The target was a putative pre-16S rRNA nuclease from an unclassified member of the Armatimonadota, with the sequence MRALGVDFGGKRIGIAVAEVEARVASPRAAISASGALRRDAALISEICKKEQAEIIVVGEPLGAEGEPTKMSKICRKLGDEIAQLGHEVRFVDESMTSVGATADLRLQDWTAAQRRRHIDSEAACRILERFFDA

The starting design was a 63-residue minibinder: MSRDELEDIAWDFILEFYAEPDEPLPEEEFEEFLAGREELSEEEKEYLRRYFEELRRRRREAQ

The site on the target comprised the strand residue F8, loop residues G10, K11 and A33 to A36, and helical residues L37 to D40, K70, M71, I74 and K77. The binder met it with its first helix, the following loop and its third helix. All structures and changes in binding described here were computed, and none was confirmed by measurement.

The first mutant, D8E, lengthened an aspartate in the binder's first helix that formed a salt bridge with target K11. In this binder, the change was not predicted to alter binding. The glutamate rested against K11 without the bridge, suggesting that this ion pair contributed little. The starting design remained the parent.

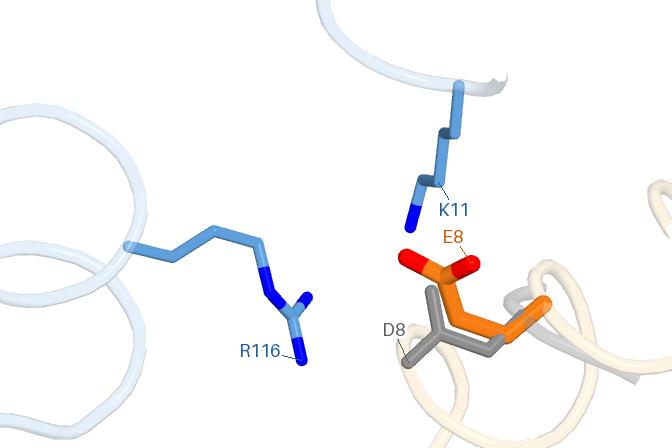
D8E beside target K11 and R116, with the old side chain gray, the new one orange and target residues blue. Throughout, dashed lines are the polar contacts of just the one model drawn; a bond that most other predictions lack is treated as absent in the text.

D4E lengthened a nearby aspartate, which paired with target K11 and R12 and hydrogen-bonded to K11 through its backbone. Its predicted effect was to leave binding as it was. Only the backbone bond survived at this position, while binder R58 gained a hydrogen bond to the backbone of target S34, perhaps in compensation.

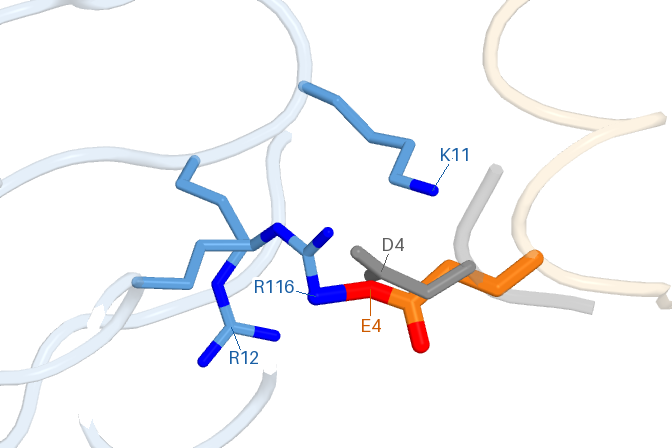
D4E with target K11, R12 and R116.

E16W replaced a first-helix glutamate that lay against target K70 and paired with its charge. The change was expected to leave binding about the same. Tryptophan still touched K70, and contact with the lysine's hydrocarbon stem may have offset the missing salt bridge.

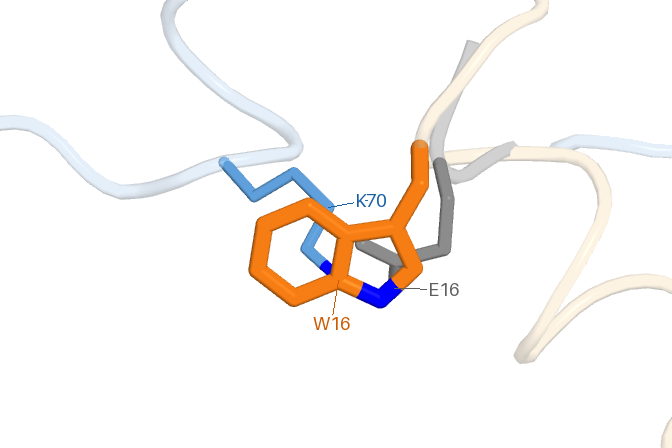
E16W with target K70.

D22A removed a carboxylate in the binder's loop that bridged to target R38. The mutant's modelled interaction with the target was weaker than the parent's. Alanine made no lasting contact, and binder Y18 lost its hydrogen bonds to the backbone of target G35 and A36, so the cost may have reached beyond the ion pair.

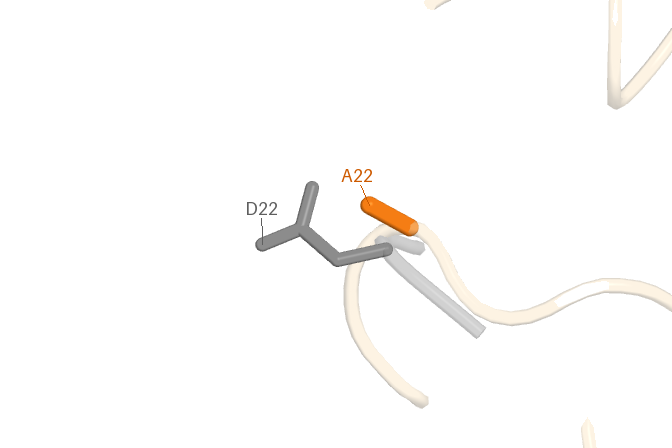
D22A, with the old binder laid onto the new pose and no target residue near enough to show.

D22H put histidine in place of the same partner of target R38. Here, predicted binding was essentially unaltered. Histidine also made no steady contact, but binder Y18 kept its hydrogen bonds. The salt bridge thus appeared dispensable, and the disturbance of Y18 was the likelier explanation for the alanine result.

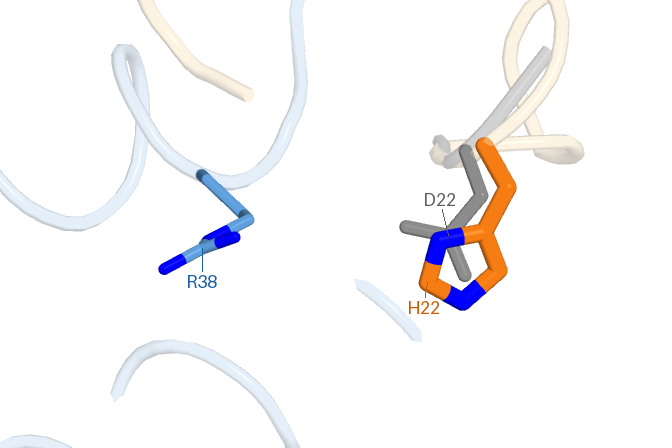
D22H with target R38.

L55Y enlarged a leucine in the binder's third helix that sat against target G35. The computed effect was to weaken binding greatly. Tyrosine hydrogen-bonded to the G35 backbone, while binder Y18 lost its bonds to G35 and A36 and made a backbone bond with target L37 instead. The bulky ring probably crowded the target loop and displaced Y18.

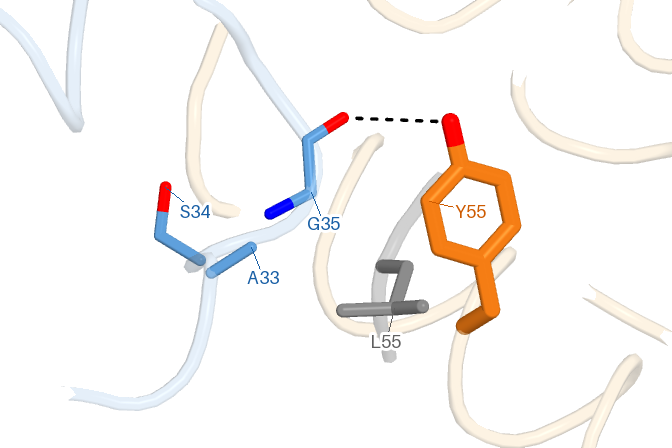
L55Y with target A33, S34 and G35.

E7S shortened a first-helix glutamate that only grazed target K11. Binding was expected to stay much as it was. Serine hydrogen-bonded to K11 and binder D4 gained a salt bridge with target R116, but such polar contacts compete with water and may have brought little net benefit.

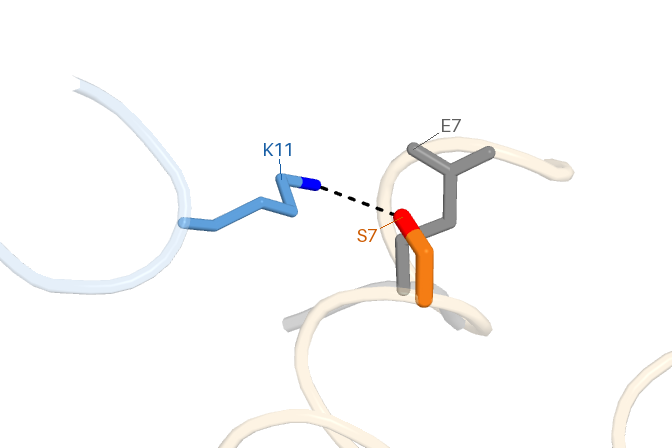
E7S with target K11.

Q63L changed the binder's C-terminal residue, which brushed target R38. The predicted interaction matched that of the parent. Leucine found no stable partner, as might be expected at a mobile chain end.

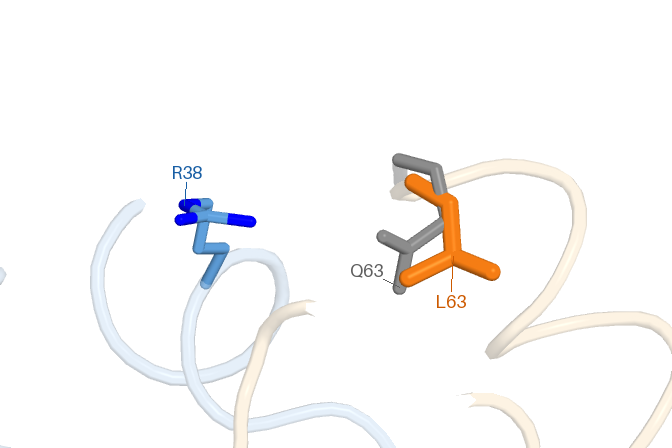
Q63L with target R38.

L25A trimmed a leucine in the binder's loop that had only marginal contact with target G35. In this binder, the change reduced predicted binding. Alanine made no steady contact, and binder P21 and D22 both lost hold of target R38. The leucine had probably supported the loop that presented them.

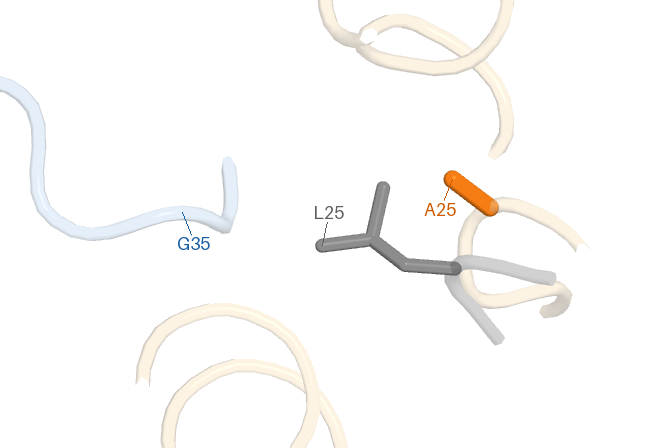
L25A with target G35.

W11F reduced the aromatic side chain in the first helix that lay across target G10, K11 and A33. What it did, in the prediction, was strengthen binding. Phenylalanine kept those partners and added G35, which binder I14 now reached too, while binder R58 bonded to the S34 backbone. The smaller ring seemingly allowed a closer fit, outweighing the loss of binder D4's bonds to K11. This mutant became the parent.

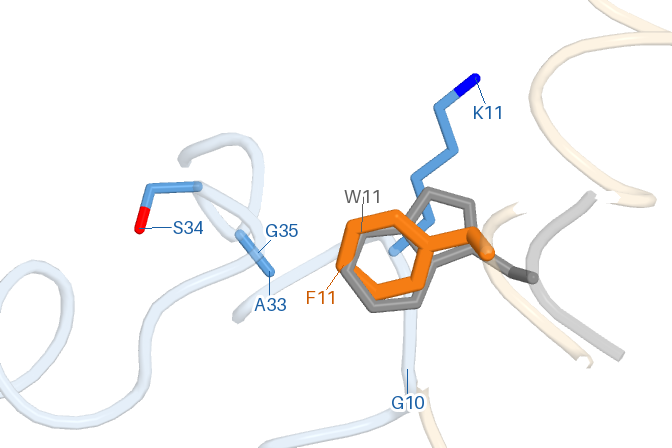
W11F with target G10, K11, A33, S34 and G35.

K45R exchanged a third-helix lysine that had no regular contact with the target. It was expected to leave binding as it was. Arginine preserved the charge and likewise stayed clear of the interface.

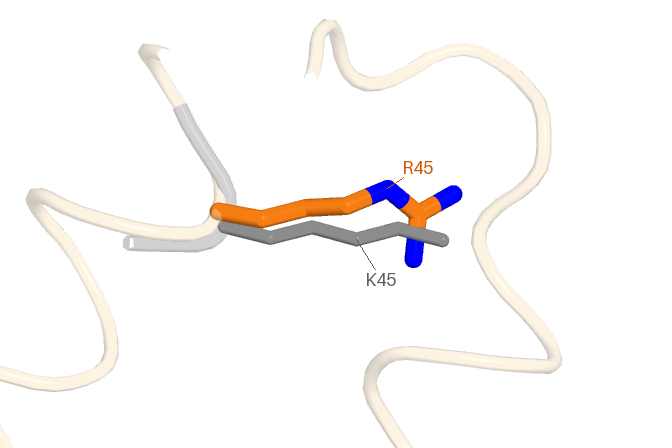
K45R, with no target residue near enough to show.

R58N replaced a third-helix arginine that bonded to the backbone of target S34 and lay against target R39 despite their like charges. The mutant formed a weaker modelled interaction than the parent. Asparagine kept the bond and the contact without the repulsion, so local chemistry did not explain the decline. A shift in fit may have been responsible, since binder F11 and I14 left target G35 and binder A19 left target I74.

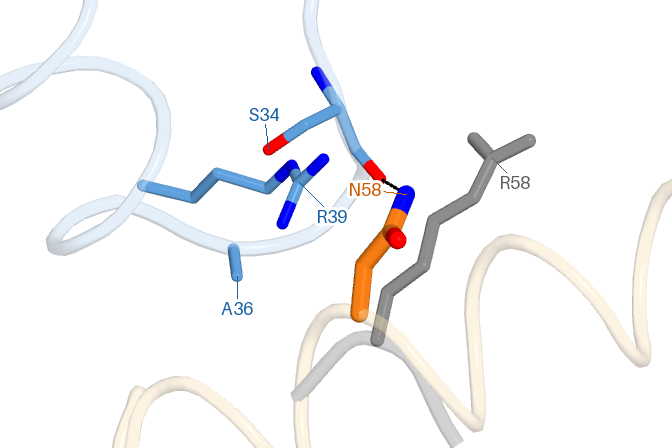
R58N with target S34, A36 and R39.

P21G removed a proline in the binder's loop that nestled against target L37, R38 and K77. The change sharply reduced predicted binding. Glycine retained none of these contacts, and binder I14 and A19 also lost theirs. Proline probably supplied both a nonpolar surface and a rigid backbone, neither of which glycine could offer.

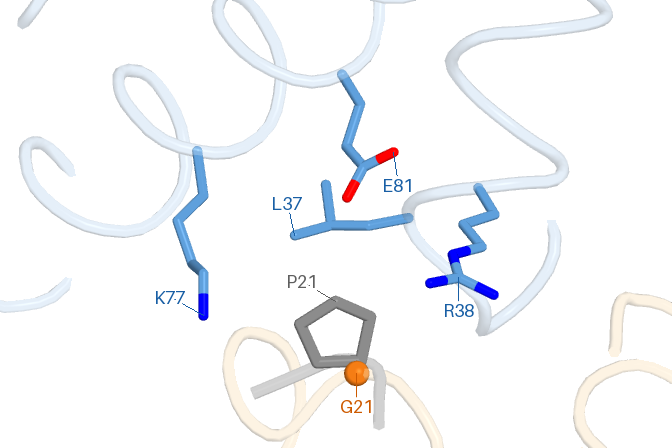
P21G with target L37, R38, K77 and E81.

L55A shortened the third-helix leucine, which in this parent only skimmed target S34 and G35. Its computed effect was to strengthen binding. Alanine settled against G35, binder R58 lay against S34, and binder D4 regained its bonds to target K11, although a few nonpolar contacts elsewhere lapsed. Together with the tyrosine result, this suggested that a small side chain let the helix sit better against the target loop. The mutant carrying W11F and L55A became the parent.

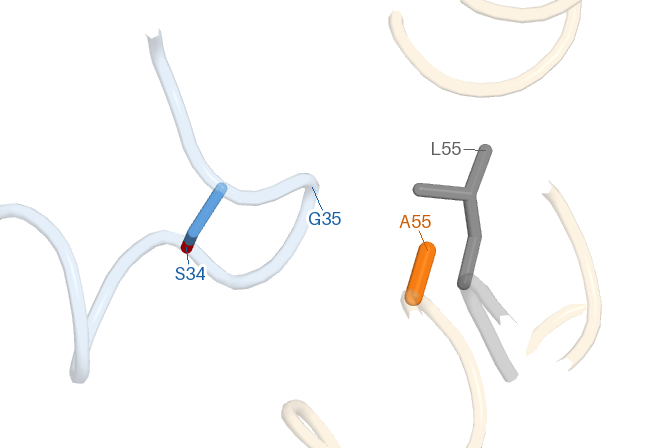
L55A with target S34 and G35.

R37L replaced an arginine in a binder loop that made no sustained contact with the target. Binding was expected to remain about the same. Leucine did not engage the target either, which probably explained the indifference to losing a charge.

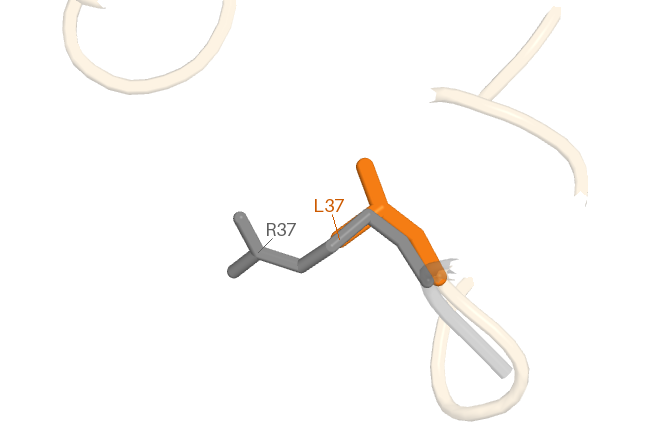
Binder R37L, with no target residue near enough to show.

D22Y placed an aromatic ring at the loop position that still bridged to target R38. The predicted interaction was weaker than the parent's. Tyrosine lay against R38 and hydrogen-bonded to target E81, but binder P21 lost R38, I14 lost G35 and L15 lost I74. Since histidine had been tolerated in the earlier parent, this rearrangement seemed a likelier cause than the missing charge.

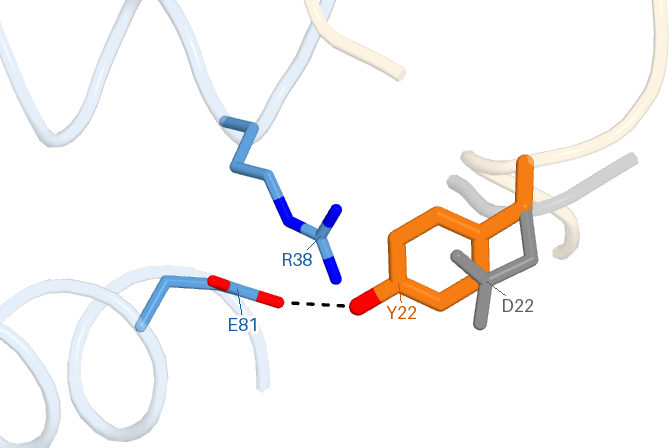
D22Y with target R38 and E81.

The best design overall carried W11F and L55A and was predicted to bind far better than the starting design, with a confidently modelled interface. Its sequence was MSRDELEDIAFDFILEFYAEPDEPLPEEEFEEFLAGREELSEEEKEYLRRYFEEARRRRREAQ

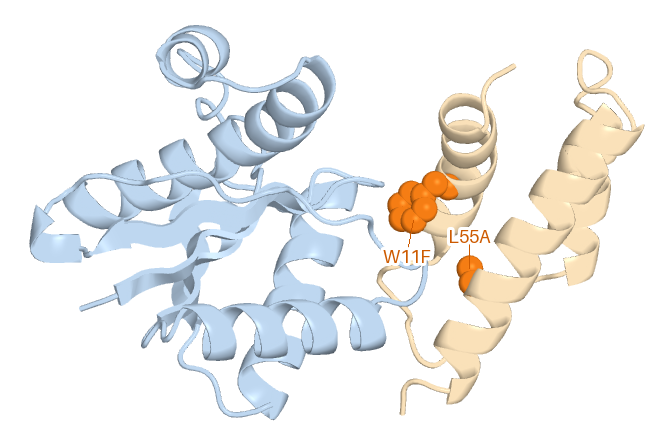
The final complex, with the target pale blue, the binder pale orange and the side chains that differ from the start as orange spheres.

The predictions favored a close fit around the target's G10 and G35 loops, where glycine leaves the backbone accessible. Phenylalanine suited binder position 11 better than tryptophan, and alanine suited position 55 better than leucine. Binder I14 and L15 added nonpolar contact with target G35, F8 and I74. Binder Y18, though never varied, appeared central: its ring lay among target F8, L37 and I74, and it hydrogen-bonded to D40 and the backbone of G35 and A36. The models also favored a rigid proline at binder position 21, a supporting leucine at 25 and arginine over asparagine at 58.

Acidic binder residues at 4, 7, 8, 16 and 22 complemented target K11, K70 and R38, but each tolerated at least one substitution, and extra polar contacts did not reliably improve predicted binding. The changes to avoid were a bulky ring at 55, alanine or tyrosine at 22, and those that stripped the binder's loop of its rigidity or support.